Designing a minibinder against a bacterial ribonuclease P protein

The surface this binder covers runs from an exposed helix of the target, across neighbouring strands, to a lysine-rich loop. The target is the protein component of bacterial ribonuclease P, the enzyme that trims precursor tRNA.

Target sequence: MKKNGLPKNLIAKNQSNISNLFINGHRLISQSFDLLYLPDQPKLTVLFAASKHFKTHVKKNEAKRLLRELFRKNKTSIPRNLSIALIAKKQIKKQKFTRLENEFTEMVFSAFR

Starting binder, 82 residues: MRERFRFRIVRYGNGKLPEFEMELPNPRLFRAFVELVRELKLSPEAARRLAELSEELDDELFEAIFEDYIRRYRARRARRRQ

In silico complex, binder last:
């Protein structure tokens, strides 16, 4: 579905304020991944990462792709003036996608109501 | 393979920093971190988060985060000299 596509400018390839996001950003912790966000940003940007507990580059990239798909399908619930990072934990590979969506929507609901 | 630089900060003078251990992936980041700590430019919360990040994130991402932090600190210091 093209409505759920992620434009390149939403992916934080050139995150200029990455330290502020990770050090001072709000942190939501869940079983499968963590969500960090920094409000009052000029536009929505997103960074996808995998924790160091993934053993191989292949597994890290698989986890990142899963996070991209999760974000793509659920991004309409997120305000536009944020910097966001999603950090996959090892357990993400053991979860059904619907479980990941529930984790994501609960985090977003608690943070952006 | 990068040389890992381990250190422990038990207490920093007036008790501003928490006790923690962390590994830094290179000596340049270690020297920059010591500089930040000695100038009290690192709050207890920031120090704790950096230690957590160094344990949770791969070295590449952590380096990018820490390099950005150092760059911003140095830019502020340079402006104060003007």

The binder meets this surface mainly with its second and third helices and the loop between them. Each variant is made from the best design so far, called the template, and compared with it. Every structure here is modelled, and every verdict on binding is a prediction computed from the modelled interface, never a measurement.

Is the starting binder improved by I65V/Y69H? It appears not; predicted binding is far worse. In the binder's third helix, I65 rests against target I18, S19 and F22, and Y69 against S19 and I23. The variant cannot be placed reliably on the target. Both changes reduce hydrophobic bulk, a plausible cause, though their effects cannot be separated here.

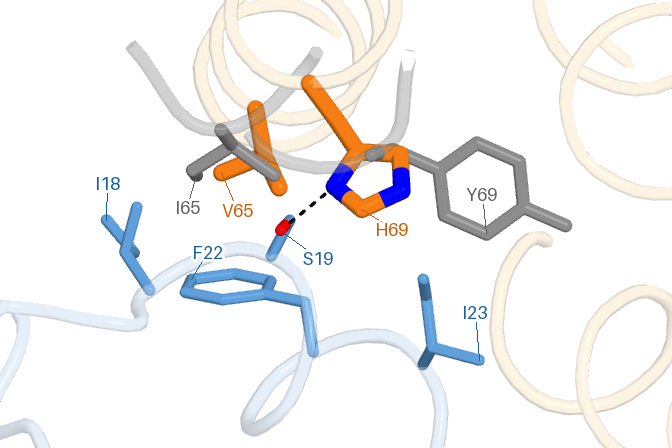
I65V/Y69H near target I18, S19, F22 and I23, with old side chains gray, new ones orange and target residues blue. Only one of the repeated predictions is pictured each time, with dashes for its possible hydrogen bonds; the text follows the consensus of the predictions, so the two can differ.

Should P25R/A46V/A64E/F66L be considered a downgrade? No, it is a predicted upgrade and becomes the template. In the second helix, A46 only grazes target I23, whereas the larger valine settles against it. Positions 25 and 66 make no lasting contact, and 64 stays peripheral. Binder D59 also gains a salt bridge to target K52, while binder E56 loses one to R27. Better cover of I23 may help, but no change is tested alone.

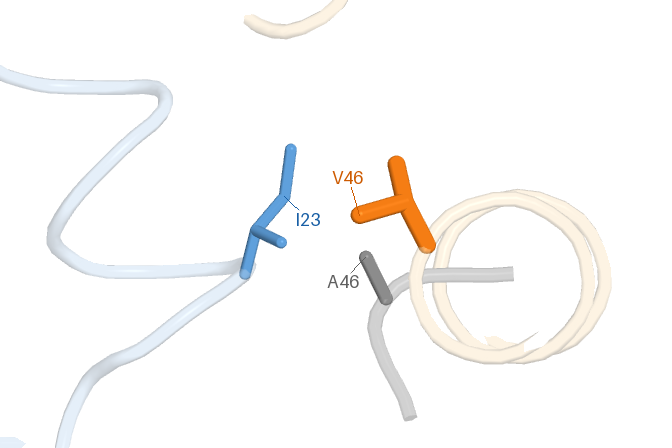
A46V beside target I23.

What is the net effect of P27E/E55R/I65V/R72N? None is predicted, so the template stays. Valine at 65 still reaches target I18, S19 and F22. At 72, in the third helix, hydrogen bonds to target S16 and N17 give way to one with S19. Positions 27 and 55 have little or no contact either way.

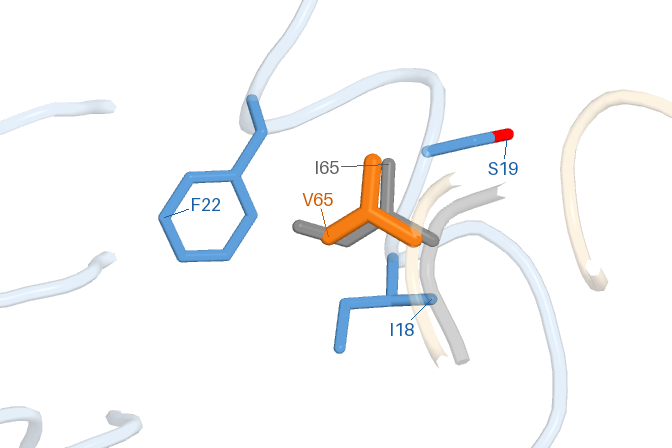
I65V with target I18, S19 and F22.

Is the template improved by I65V/R72N alone? It appears not; predicted binding is about the same. Binder V65 keeps target S19 and F22 but loses I18, and N72 hydrogen-bonds to target N17. Since valine is tolerated here, Y69H becomes the likelier cause of the first variant's loss, although that variant had a different template.

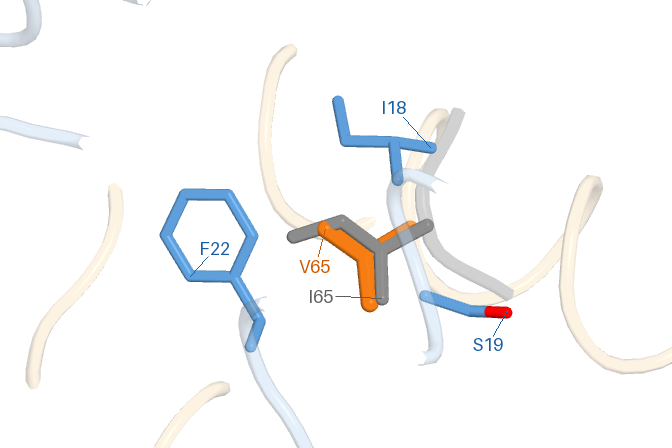
I65V facing target I18, S19 and F22.

Is E55R/E56L a step down? No, it is a predicted step up, and both changes are carried forward. Position 56, late in the second helix, keeps its backbone hydrogen bond to target K52, and leucine adds contact with target I87 and K89. Binder E21 and R49 gain hydrogen bonds too. Position 55 only brushes K52, so the likelier benefit is a nonpolar side chain at 56, suited to isoleucine and the carbon stem of lysine.

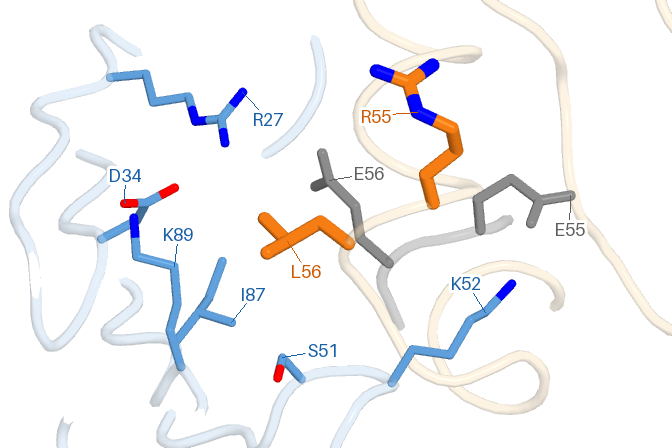
E56L and E55R among target R27, D34, K52, I87 and K89.

What does M22L/L53V/D58E/D68L do to binding? It brings a predicted net loss. Binder D68, in the third helix, lies against target I18 and hydrogen-bonds to the side chain and backbone of S19. Leucine cannot make those bonds and hardly reaches the surface, which may explain the loss. Binder V53 still meets target F22, E58 keeps the salt bridge to K60, and position 22 has little contact to lose.

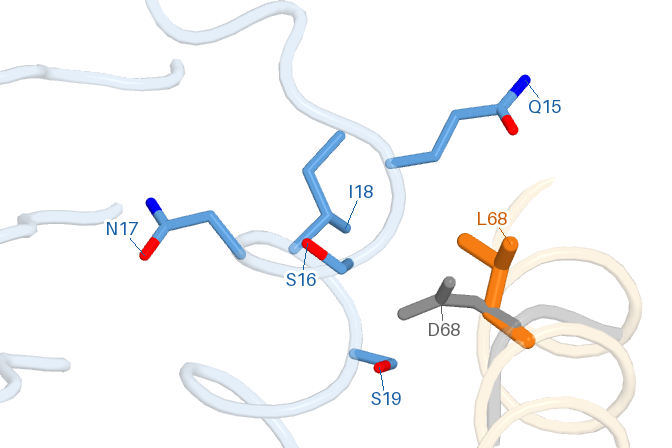
D68L beside the target stretch from Q15 to S19.

Is the template improved by L53E/L56R/D59H/E64N? It appears not; predicted binding worsens. Glutamate at 53 all but leaves the ring of target F22. Arginine at 56 pairs with target D34, but sits near the like-charged R27 and gives up I87 and K89. Histidine at 59 loses the salt bridge to target K52, and 64 remains marginal. The new charge pairing seems not to repay these losses.

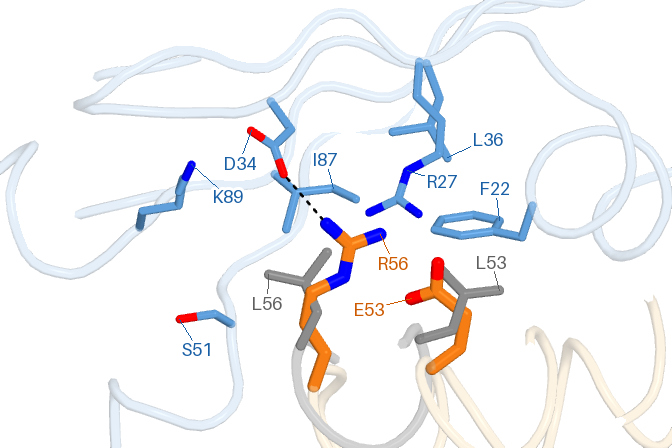
L56R and L53E near target F22, R27, D34, I87 and K89.

Should L53K/L57D count as a downgrade? Yes, a large one in the prediction. Both binder leucines cover target F22, and L57, in the connecting loop, also reaches I87. Lysine still lies against F22 and bonds to its backbone, but aspartate leaves both hydrophobic partners for a backbone hydrogen bond with target K60, and the binder settles differently. Charges probably suit this oily patch poorly.

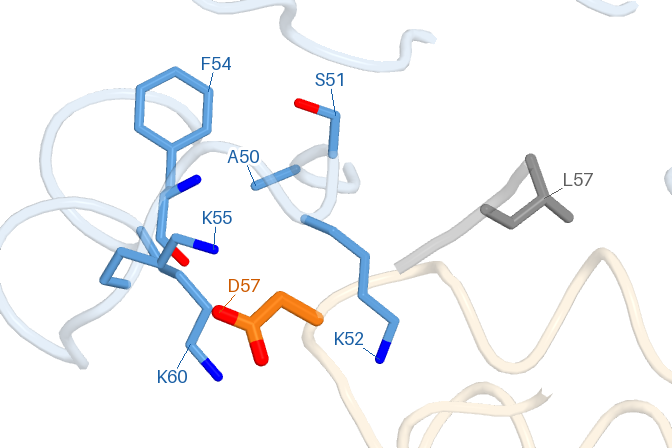
L57D near target A50, K52 and K60, with the old binder laid onto the new pose.

What is the net effect of Y69N/R72T? A net loss is predicted. Asparagine at 69 still touches target I23, and S19 as well, but offers less nonpolar surface than tyrosine. Threonine at 72 loses the hydrogen bond to the target S16 backbone. Since R72N was tolerated alongside I65V, the missing ring is the stronger suspect.

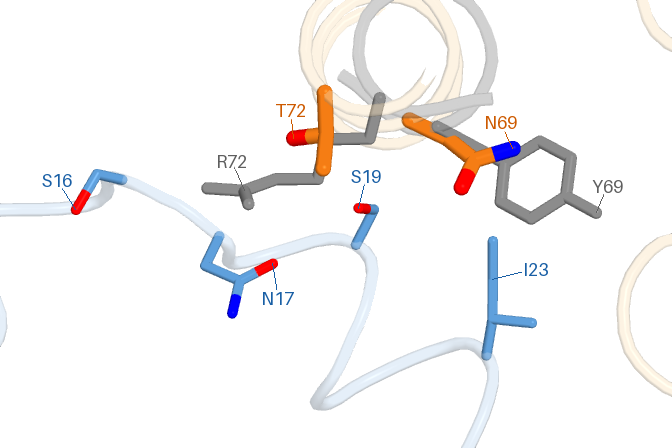
Y69N/R72T beside target S16, N17, S19 and I23.

Does E21Q/E52K/R55E/L56F improve the binder? It appears not; modelled binding weakens. Phenylalanine at 56 keeps target I87 and K89 and adds D34 and S51. However, reversing the charge of binder E52 removes its salt bridge to target R27, and binder Q21 loses the hydrogen bond to target K52. Position 55 remains peripheral. The lost polar contacts may outweigh the ring's wider reach, or the ring may itself fit poorly.

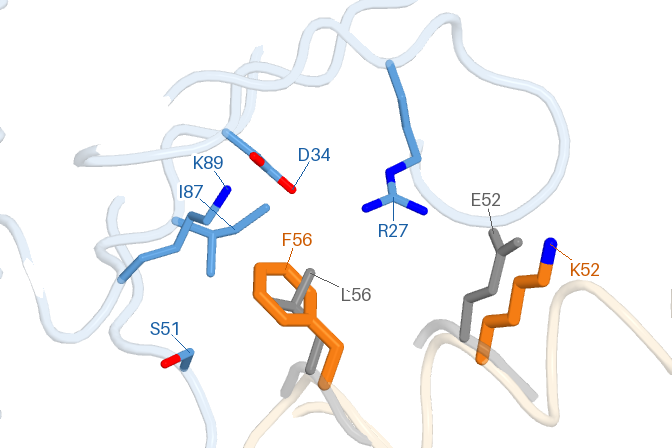
L56F and E52K near target R27, D34, S51, I87 and K89.

Is I65N/R72H a downgrade from the template? Yes, predicted binding falls sharply. Asparagine at 65 stays against target I18, S19 and F22, even bonding to the S19 backbone, but loses I23, as does binder V46. Histidine at 72 only skims target S16. Set beside the tolerated valine, this suggests that burying a polar amide at 65 is costly.

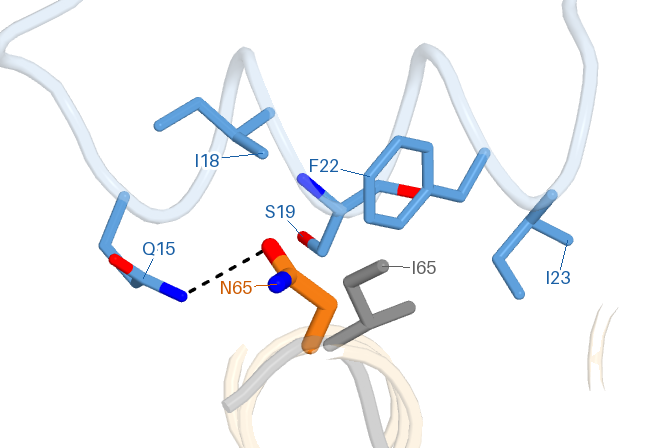
I65N among target I18, S19, F22 and I23.

How does binding respond to L53I/L56I/L57R/R72Y? With a large predicted loss. The isoleucines keep hydrophobic contacts, both with target F22 and the one at 56 with I87. Arginine at 57 abandons those residues for target A50 and K52, and tyrosine at 72 has no stable partner. The binder moves, and its D58 loses the salt bridge to target K60. Again, a charge at 57 accompanies a displaced binder.

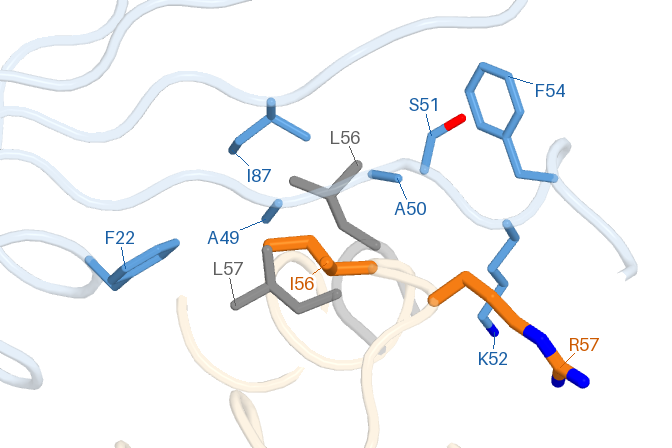
L56I and L57R near target F22, A50, K52 and I87, with the old binder laid onto the new pose.

Is the template improved by M22D/L50D/E64D/D68M? It appears not; the prediction is far worse, with no dependable placement on the target. In the template, binder L50 covers target I23 from the second helix and D68 bonds to S19, while 22 and 64 are marginal. Putting a charge against isoleucine and removing serine's polar partner could each do harm.

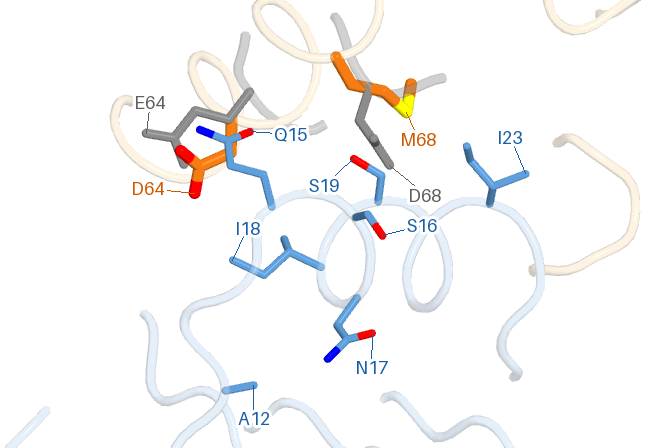
D68M and E64D near target Q15, I18, S19 and I23.

Should R49Y/D68V be considered a downgrade? Yes, a steep predicted one. Binder R49 hydrogen-bonds to the backbone of target F22, I23 and G25, and tyrosine keeps only the F22 bond. Valine at 68 trades the S19 bonds for contact with target I23, which binder V46 and L50 lose as the binder repositions. These polar residues may hold the hydrophobic ones in register.

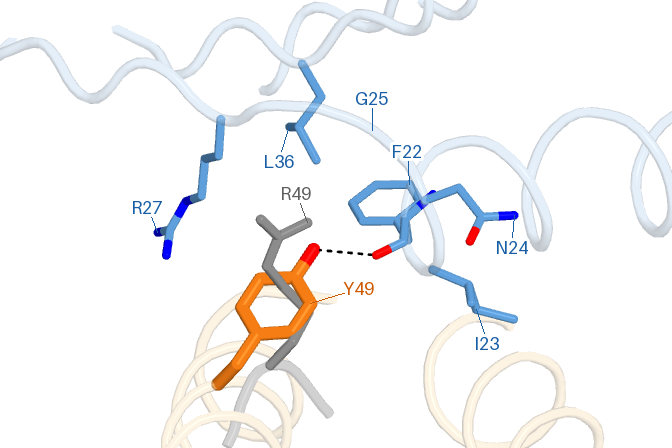
R49Y beside target F22, I23, G25 and R27.

What is the net effect of L56M/D59Q/E64I/R72K? Binding is predicted to decline. Methionine at 56 keeps target I87 but not K89, and glutamine at 59 drops the salt bridge to target K52. Those losses seem to outweigh the new contact between binder I64 and target I18. Lysine at 72 preserves the bond to target S16.

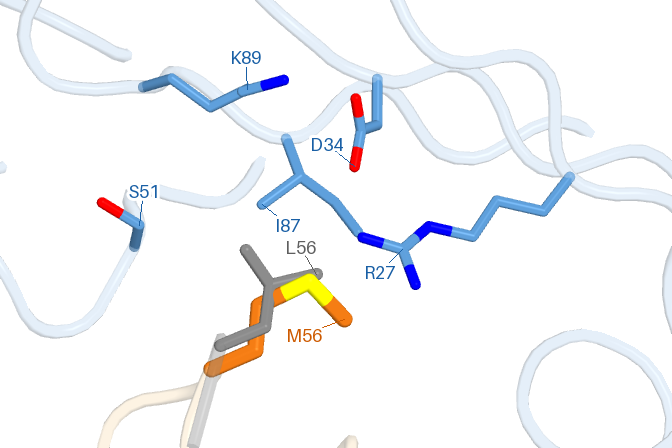
L56M near target R27, D34, I87 and K89.

Is the binder improved by L56I/D58K/D59Y/Y69M? It appears not; expected binding worsens. Isoleucine at 56 loses target I87 and K89, while methionine at 69 still meets I23. The new residues at 58 and 59 touch target K60 and K52 respectively, but the salt bridges are gone. Removing acids and adding a lysine probably suits this positive region badly.

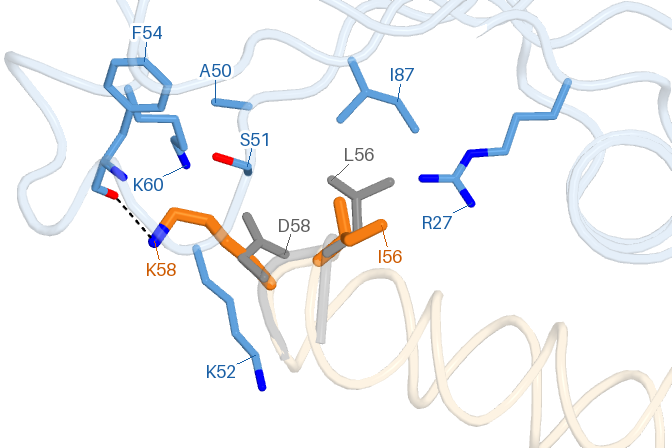
L56I and D58K near target R27, K52, K60 and I87.

Is V46A/L56E/E64A/R72E a step down? Yes, in the prediction. Three of these changes restore starting residues. Alanine at 46 scarcely reaches target I23, glutamate at 56 loses I87 and K89, and 64 stays at the edge. Glutamate at 72 gives up the bond to target S16. The result fits a benefit from V46 and L56 without isolating either.

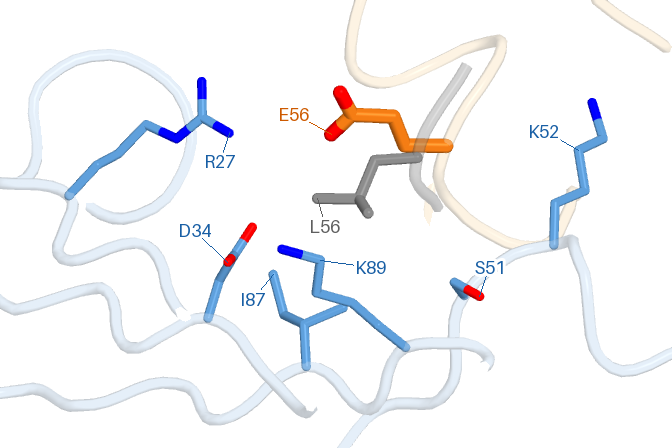
L56E among target R27, D34, K52, I87 and K89.

The best design overall carries P25R/A46V/E55R/E56L/A64E/F66L. It has a confidently modelled interface and is predicted to bind better than the starting binder.

Final sequence: MRERFRFRIVRYGNGKLPEFEMELRNPRLFRAFVELVRELKLSPEVARRLAELSRLLDDELFEEILEDYIRRYRARRARRRQ

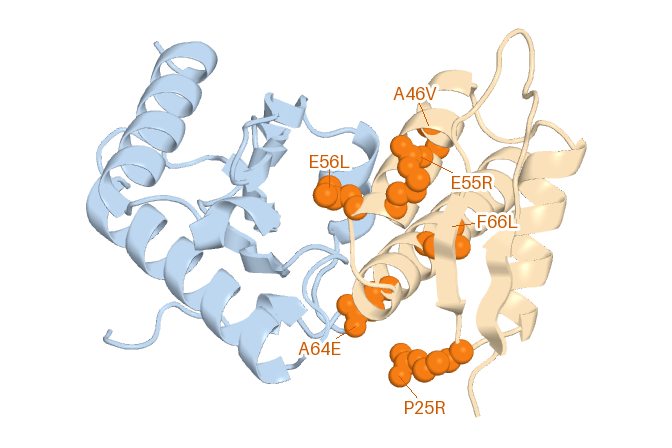
The final complex, with the target pale blue, the binder pale orange and side chains that differ from the start as orange spheres.

The predictions favor a hydrophobic centre over target I18, F22, I23 and I87. Binder V46, L50 and Y69 surround I23, while L53, L57 and L61 cover F22. Position 65 spans the target helix and appears to accept isoleucine or valine. At 56, leucine, reaching I87 and K89, belongs to the best combination tried.

Around that centre, the predictions favor specific polar partners: binder R49 for the backbone at the end of the target helix, D68 for S19, and acids at 52, 58 and 59 for target R27, K60 and K52. Binder positions 55 and 72 seem more forgiving. They disfavor variants that put charged or polar side chains at 50, 53, 57 or 65, replace Y69, make 68 nonpolar, or remove the acids facing the target's positive residues. Because the changes come in groups, these preferences are inferences about individual positions.